A phenylalanine with two charged neighbours on each side is the most distinctive residue of this site on SoxS, the superoxide response transcriptional regulator of Enterobacteriaceae. The binder is a nanobody (VHH), and both chains are numbered sequentially, with no antibody numbering scheme.

The target sequence is: MSHREIIQTLIEWIDEHIEQPLNIDIVAKKSGYSKWYLQRMFRTVMHQTLGDYIRQRRLLLAAEALRTTQRPIFDIAMDLGYVSQQTFSRVFRREFDRTPTAYRHQISA

The starting nanobody is: QLQLVESGGGLVQAGGSMRLSCAASRNIAYPNVGWHRQAPGKQRELVAKIFIIGIIYADSVKGRFTISRDNTKNTVYLQMNSLKVEDTAVYYCAARESGSDEEYWGQGTQVTVSS

In silico complex, binder last:
Amino acid sequence: MSHREIIQTLIEWIDEHIEQPLNIDIVAKKSGYSKWYLQRMFRTVMHQTLGDYIRQRRLLLAAEALRTTQRPIFDIAMDLGYVSQQTFSRVFRREFDRTPTAYRHQISA
Amino acid sequence: QLQLVESGGGLVQAGGSMRLSCAASRNIAYPNVGWHRQAPGKQRELVAKIFIIGIIYADSVKGRFTISRDNTKNTVYLQMNSLKVEDTAVYYCAARESGSDEEYWGQGTQVTVSS
Repeated sequence: MSHREIIQTLIEWIDEHIEQPLNIDIVAKKSGYSKWYLQRMFRTVMHQTLGDYIRQRRLLLAAEALRTTQRPIFDIAMDLGYVSQQTFSRVFRREFDRTPTAYRHQISA
Repeated sequence: QLQLVESGGGLVQAGGSMRLSCAASRNIAYPNVGWHRQAPGKQRELVAKIFIIGIIYADSVKGRFTISRDNTKNTVYLQMNSLKVEDTAVYYCAARESGSDEEYWGQGTQVTVSS
């Protein structure tokens, strides 16, 4: 199985489990490769770190949840694996120029 | 030091089109690249951003603006169609390298849409 095939299979698994605790240790255990080797393969195939992939996937899911649901922001943050709403809000603001609350309000206005 | 240089701004009539460019001063990976804008007296807002797995647009520009990238030229573009007076702003390019918290910003390019 090529590196590309291995990483594509892992991405499919990551996407199916994106709302669960995920970090490099968990993904490495699933893959059966060392963290170093997995990260090297991922960088080679995706041109990005695994952590960056997971973070951005979660941010896109968060933005969609903010647009399409009325779920409490705390619940969105916890379901996407953030350690706190404060951490989620800081990361979200960095990427979207708005807090999650402001982002949701501006869309509905 | 990485430098981002925007170009392509200027004066355009409402309904017109314009393409902005953002060139990097050296070859880097740009997994997170986006365009932001700030109108006079308003808070800066995200216009469009390229993520690893997708692209997002502000609702106000969906269907009118398109972000794209040419990795061979280390350049990111913003194609702006059907321009409106409310699109008048300074447009900034921003980038962050994979695995880094450092964010790089250009000095901005003025876009003025006249009625």

All structures and outcomes here are computed, and no experiment supports these judgements of interface quality. Each variant is built on, and compared with, the best design so far, called the baseline. Mutations are always in the binder.

The first variant combines p.Pro31Val, p.Asn32Lys and p.Val33Leu in CDR1. The starting nanobody has no reliable placement on SoxS, so none of its residues has assignable contacts. Predicted affinity falls. The placement stays uncertain, and no single mutation can be blamed.

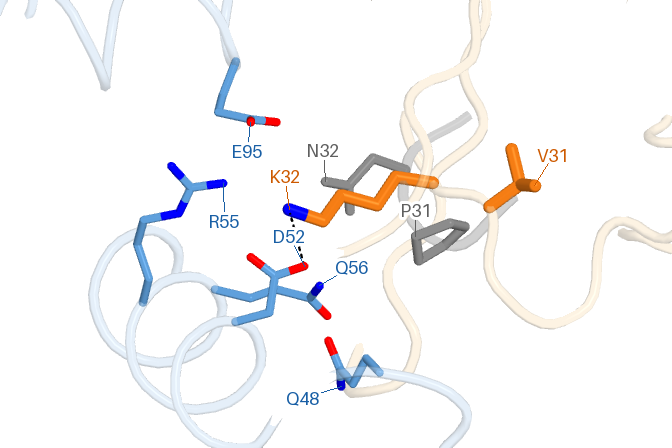
Close-up of p.Asn32Lys and p.Pro31Val with target Gln48, Asp52 and Gln56, showing old side chains in gray, new ones in orange and target residues in blue. These views use one predicted model apiece and draw its polar contacts as dashes; some don't hold up in repeat predictions, and the text doesn't count them.

In CDR2, p.Phe51Lys swaps an aromatic ring for a flexible, positive side chain. This is predicted to be damaging. Losing hydrophobic surface may be the cost, but there is no dependable complex to check that against.

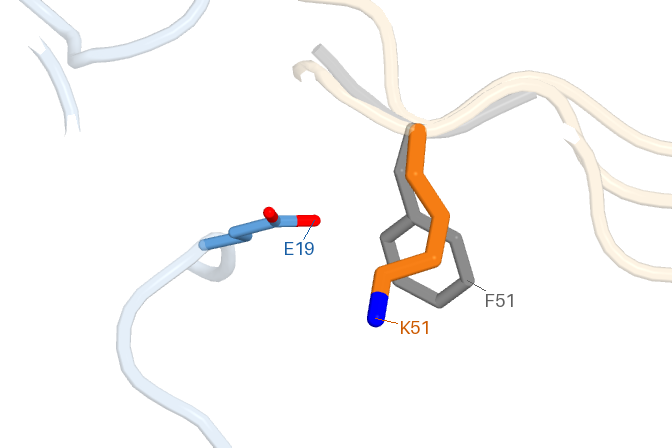
The p.Phe51Lys site with target Glu19, the old binder laid onto the new pose.

Nearby, p.Lys49Asn replaces a long, charged CDR2 side chain with a short amide. Predicted affinity falls, and the unsettled docking offers no explanation.

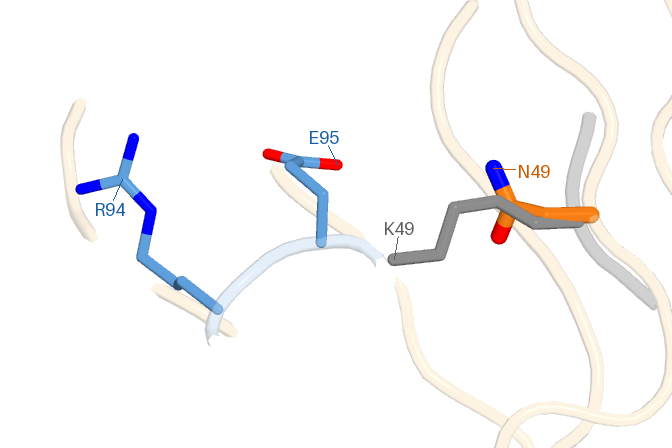
Mutation p.Lys49Asn with target Arg94 and Glu95.

With p.Gly99Ala, CDR3 gains a methyl group, and the change is predicted to be damaging. No contacts can be trusted, though the loop may need glycine's backbone freedom.

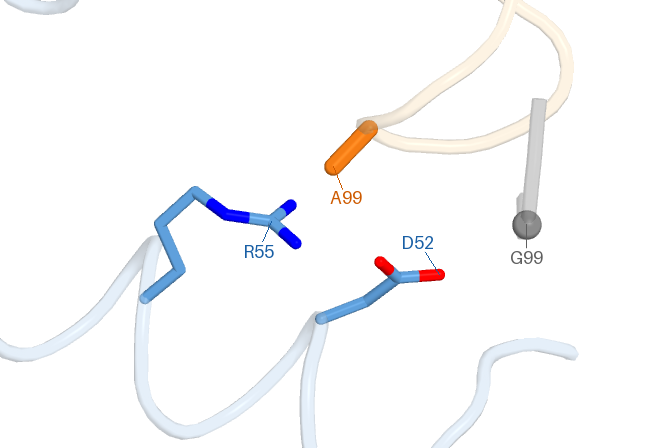
The p.Gly99Ala site with target Asp52 and Arg55, the old binder superimposed on the new pose.

Next, p.Ile56Phe exchanges a branched CDR2 hydrophobe for an aromatic one. It is predicted to be tolerated, performing about like the baseline. The binding mode remains unresolved, and the mutation is not kept.

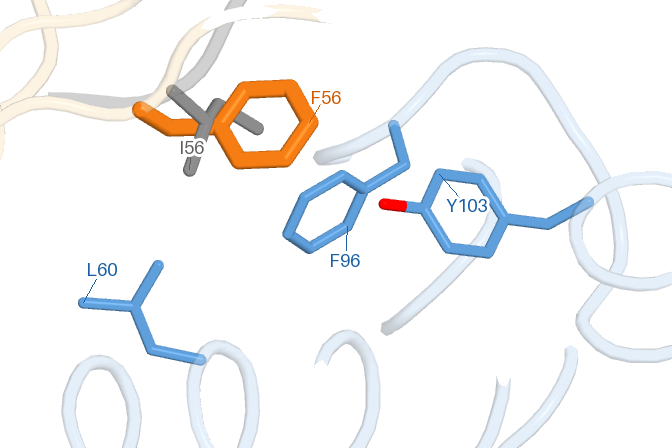
Mutation p.Ile56Phe with target Leu60, Phe96 and Tyr103.

The mutation p.Ile53Gly removes a CDR2 side chain altogether. Predicted affinity falls, perhaps through lost nonpolar surface or a looser loop, although the model is too uncertain to say.

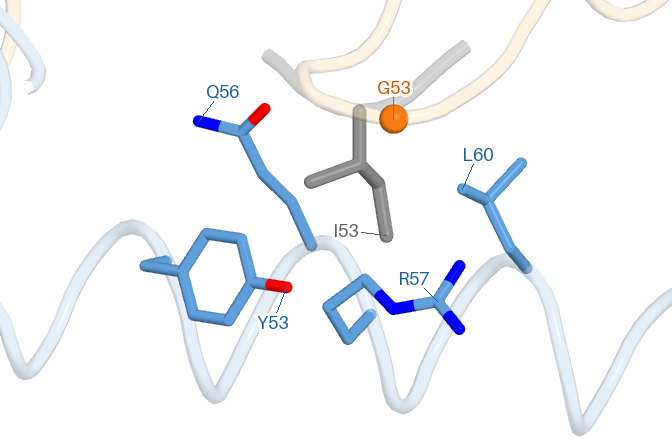
The p.Ile53Gly site with target Tyr53, Gln56, Arg57 and Leu60.

One position earlier, p.Ile52Asn puts a polar amide in place of a similarly sized hydrophobe. Predicted affinity rises sharply, and this variant becomes the baseline. The nanobody now adopts a defined pose, with Asn52 hydrogen bonding to the backbone of target Met46 and His47 and resting against Gln48. A target helix gives way to a loop here, probably exposing backbone groups that an amide can satisfy and isoleucine cannot.

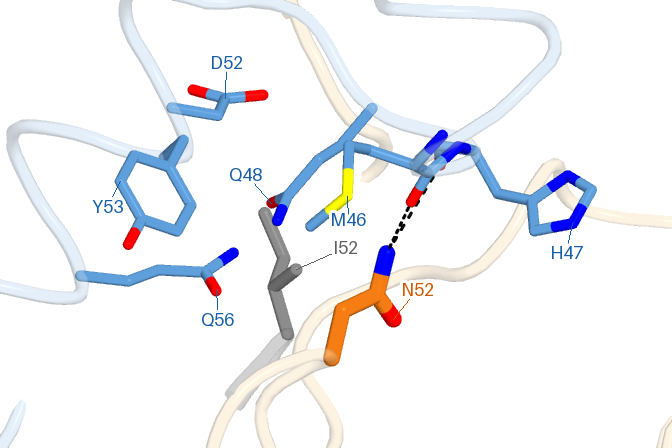
Mutation p.Ile52Asn with target Met46, His47 and Gln48.

The next variant carries p.Lys49Leu, p.Ile53Val and p.Asp101Glu. In the baseline, Lys49 forms a salt bridge with target Glu95, while Ile53 lies against target Tyr53, Gln56, Arg57 and Leu60. Asp101 in CDR3 holds target Arg94 through both its charge and its backbone. The set is predicted to be damaging. Val53 keeps the same partners, but Leu49 only grazes Glu95, and Glu101 retains the salt bridge without the backbone hydrogen bond. These polar losses may outweigh new contacts from binder His36 and Phe51 to target Asp97 and Leu59, respectively.

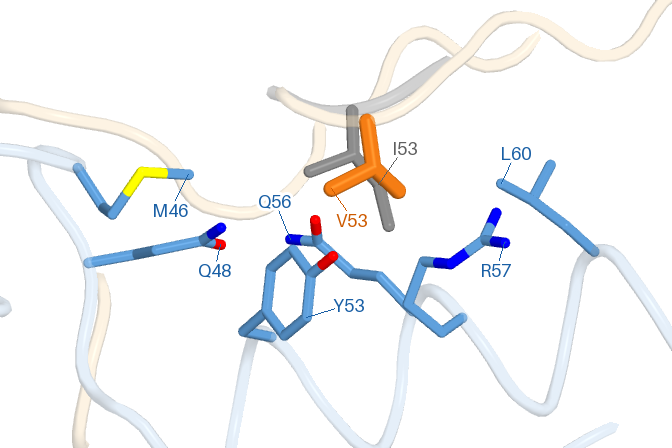
The p.Ile53Val site with target Tyr53, Gln56, Arg57 and Leu60.

All three loops change with p.Tyr30His, p.Asn52His and p.Ser98Phe. Tyr30 leans on target His47, and Asn52 bonds to the backbone there. Ser98 touches target Gln48 and hydrogen bonds to target Asp52 and the Thr49 backbone. Predicted affinity falls steeply, and the defined pose is lost. Phenylalanine cannot replace serine's hydroxyl bonds, though either histidine could also contribute.

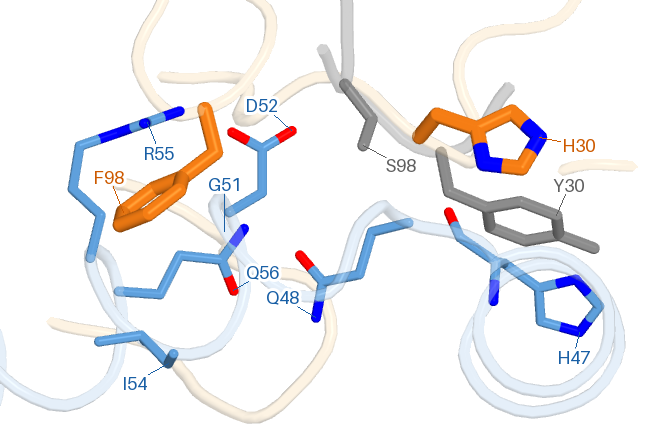
Mutations p.Ser98Phe and p.Tyr30His with target His47, Gln48 and Asp52, the variant laid onto the earlier pose.

On its own, p.Phe51Thr removes a ring that sits against target Gln56 and Leu60. It is predicted to be severely damaging. The nanobody can no longer be placed reliably, suggesting that threonine is too small and polar to cover this helical surface.

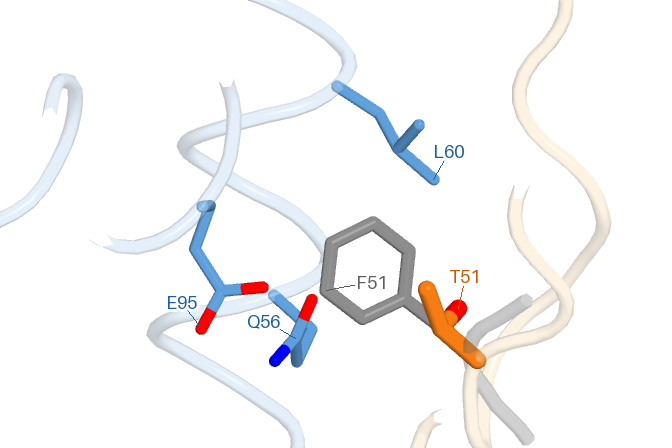
Mutation p.Phe51Thr with target Gln56, Leu60 and Glu95.

In CDR3, p.Ser98Glu replaces the hydroxyl that bonds to target Thr49 and Asp52. A large fall in predicted affinity follows, with no convincing docking. Glutamate cannot donate hydrogen bonds as serine does, and it probably brings unwanted bulk and negative charge beside the target aspartate.

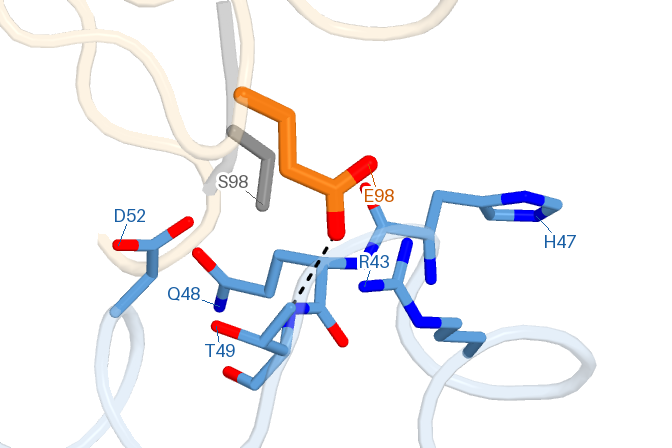
The p.Ser98Glu site with target Gln48, Thr49 and Asp52.

Another variant joins p.Phe51Leu, p.Asn52Gln and p.Gly99Asn. These alter the ring on target Gln56 and Leu60, the amide at target Met46 and His47, and a glycine whose backbone bonds to target Asp52. Together they are predicted to be very damaging, and the pose becomes indeterminate. Even conservative swaps may upset a fit that depends on shape and reach, but their effects cannot be separated from losing the glycine.

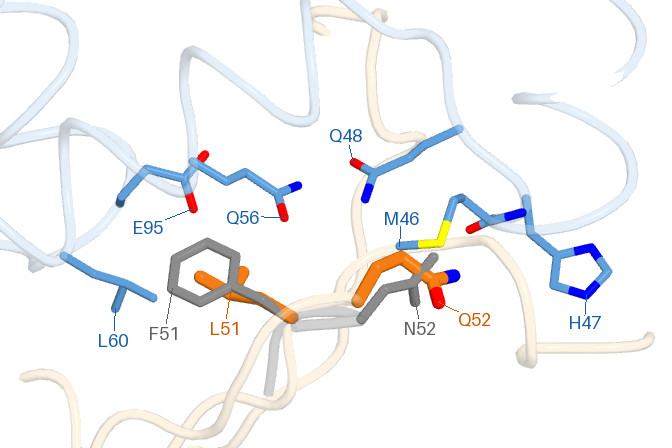
Mutations p.Asn52Gln and p.Phe51Leu with target Met46, His47, Gln56 and Leu60.

The combination p.Tyr30Asn, p.Lys49Arg and p.Asn52Val changes the residues meeting target His47, Glu95 and the Met46–Gln48 stretch, respectively. Predicted affinity falls a long way. Asn30 and Arg49 keep their partners and even add hydrogen bonds to those partners' backbones, whereas Val52 merely touches Gln48. The missing Asn52 amide is a plausible cause, though it is not isolated here.

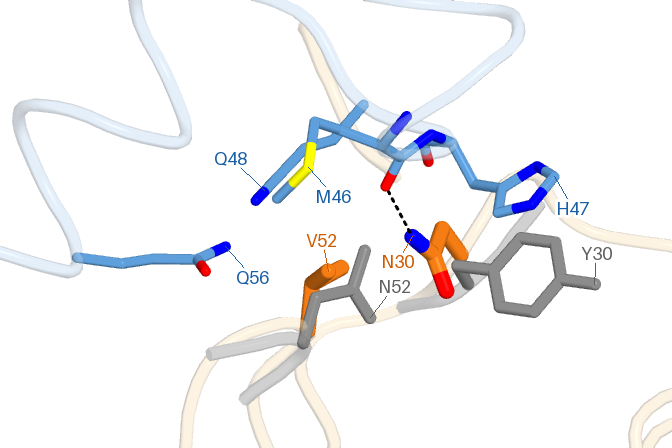
Mutations p.Asn52Val and p.Tyr30Asn with target Met46, His47 and Gln48.

With p.Asn52Met, only the residue bonding to the backbone of target Met46 and His47 changes. The result is predicted to be strongly damaging. Methionine contacts target Met46 and Gln48 without those hydrogen bonds, and binder Lys49 loses its close packing with target Glu95. Nonpolar contact appears to be a poor substitute at this spot.

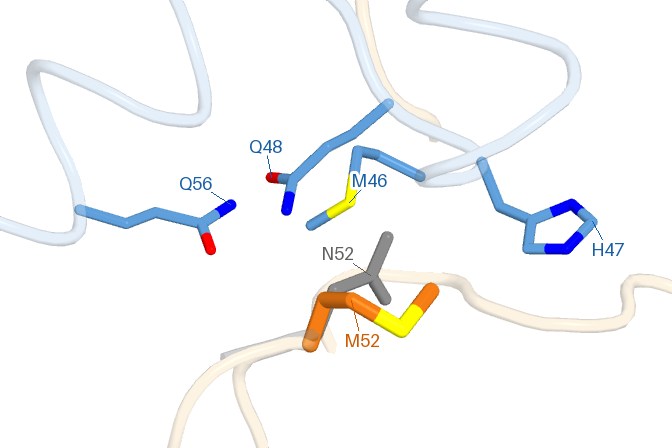
The p.Asn52Met site with target Met46, His47 and Gln48.

Further along CDR3, p.Glu103Asp shortens an acidic residue that has no consistent target partner. This is predicted to be advantageous and joins p.Ile52Asn in the baseline. Asp103 forms a salt bridge with target Arg94, and another appears between binder Asp59 and target Arg67. Since the charge is unchanged, the shorter side chain presumably positions its carboxylate better.

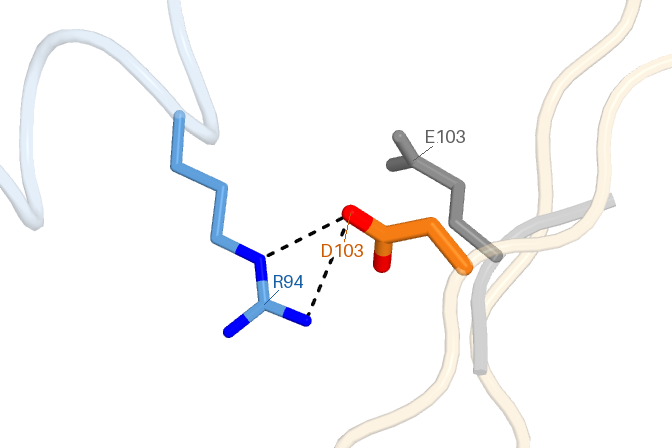
Mutation p.Glu103Asp with target Arg94.

Then p.Asn52Tyr replaces the asparagine at target Met46, His47 and Gln48, whose own backbone now also bonds to target Gln56. Predicted affinity falls heavily. Tyrosine lies against Met46 and Gln48 but makes none of those hydrogen bonds. Binder Asn32 also loses its bond to Gln56, and binder Asp59 its contact with target Ile107, so the bulky ring may shift the wider interface.

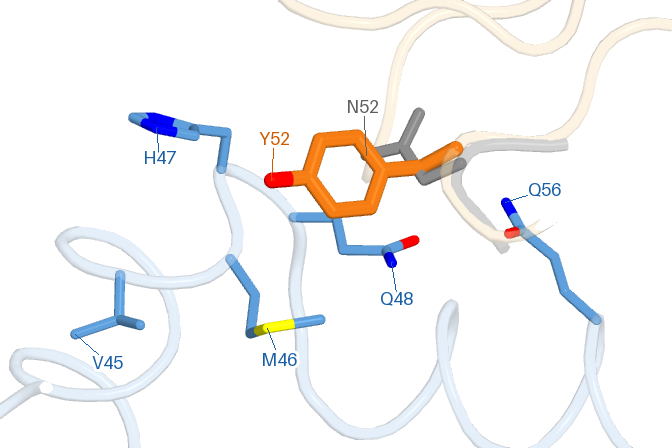
The p.Asn52Tyr site with target Met46, His47, Gln48 and Gln56.

Back in CDR1, p.Pro31Phe changes a proline with no persistent target contact. It is predicted to be damaging. Phe31 finds no regular partner either. Binder Tyr30 reaches target Arg43, and Lys49 trades packing against target Glu95 for a bond to its backbone, while Asn52 loses contacts with target Gln48 and Gln56. The effect looks indirect, possibly because proline helps shape the loop.

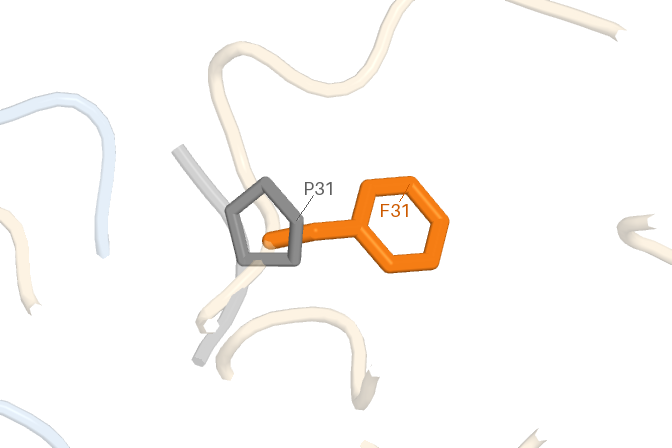
Mutation p.Pro31Phe, with no target residue near enough to draw.

A further variant brings together p.Ile53Pro, p.Ile56Trp and p.Ser100Gly. Ile53 contacts target Tyr53, Gln56, Arg57 and Leu60, Ile56 meets target Leu60 and Phe96, and Ser100 has no stable partner. Predicted affinity rises, and all three mutations enter the baseline. Trp56 keeps isoleucine's partners and adds packing and a hydrogen bond with target Tyr103, while binder Phe51 gains contact with Phe96. Pro53 retains only Tyr53 and Arg57, and Gly100 stays unengaged. Elsewhere, Asn52 gives up its bonds to target His47 and Gln56, and Lys49 its packing with target Glu95. The larger, hydrogen-bonding indole is an attractive explanation, but proline and glycine could also help by reshaping their loops.

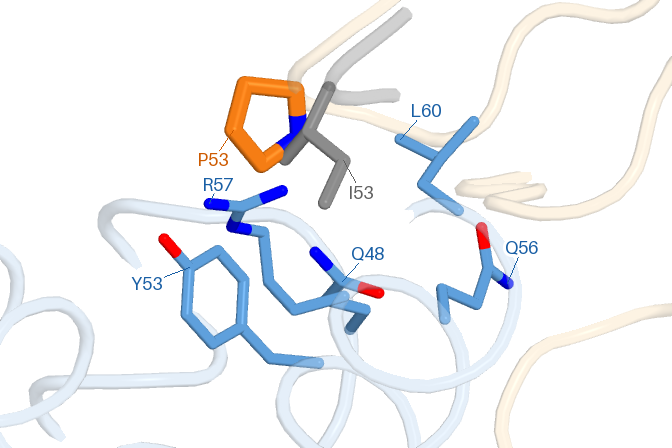
The p.Ile53Pro site with target Tyr53, Gln56, Arg57 and Leu60.

Consecutive CDR2 residues change in p.Asn52Ile, p.Pro53Leu and p.Gly54Pro. At this point Asn52 bonds through its backbone to target Gln48, Pro53 rests on target Tyr53 and Arg57, and Gly54 just brushes target Leu60. The trio is predicted to be highly damaging. Ile52 touches target Met46 and Pro54 meets Leu60, but Leu53 has no lasting contact. Binder Phe51 also leaves target Phe96, and Trp56 loses its bond to target Tyr103, which suggests a distorted CDR2.

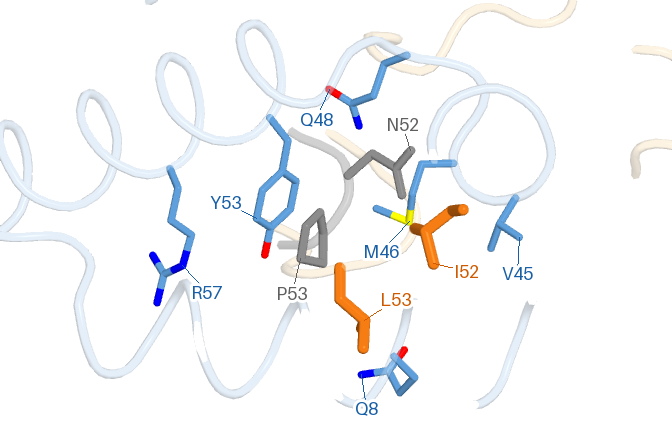
Mutations p.Asn52Ile and p.Pro53Leu with target Met46, Gln48, Tyr53 and Arg57.

The best design overall carries p.Ile52Asn, p.Ile53Pro, p.Ile56Trp, p.Ser100Gly and p.Glu103Asp. Its predicted affinity is far above that of the start, and its interface is modelled with moderate confidence.

Its sequence is: QLQLVESGGGLVQAGGSMRLSCAASRNIAYPNVGWHRQAPGKQRELVAKIFNPGIWYADSVKGRFTISRDNTKNTVYLQMNSLKVEDTAVYYCAARESGGDEDYWGQGTQVTVSS

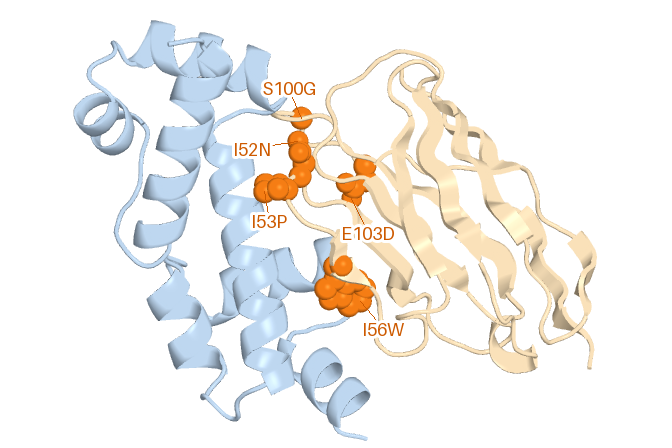
The whole final complex, with the target pale blue, the binder pale orange and side chains that differ from the start as orange spheres.

Against SoxS, the predictions favor a CDR2 that pairs aromatic packing with a short polar residue. Binder Phe51 and Trp56 cover the target patch around Leu60 and Phe96, with the tryptophan extending to Tyr103, while Pro53 meets target Tyr53 and Arg57. Trp56 and Pro53 are supported only as a package with Gly100. The clearest preference is for asparagine at binder position 52, beside target Met46 to Gln48, although its hydrogen bonds vary with the surrounding loop.

In CDR3, the predictions favor small residues, Ser98 and Gly99, facing target Asp52, and aspartates at 101 and 103 facing target Arg94. Binder Lys49 and Arg96 supply positive charge for target Glu95. Framework His36, Gln43, Arg44 and Leu46 meet the target's Phe96 to Arg98 stretch, though no variant tests them. The changes to avoid, as modelled, are hydrophobic or bulky residues at binder position 52, loss of the ring at 51, large or acidic residues at 98, a side chain at 99, loss of the positive charge at 49, and larger hydrophobes in place of Pro31.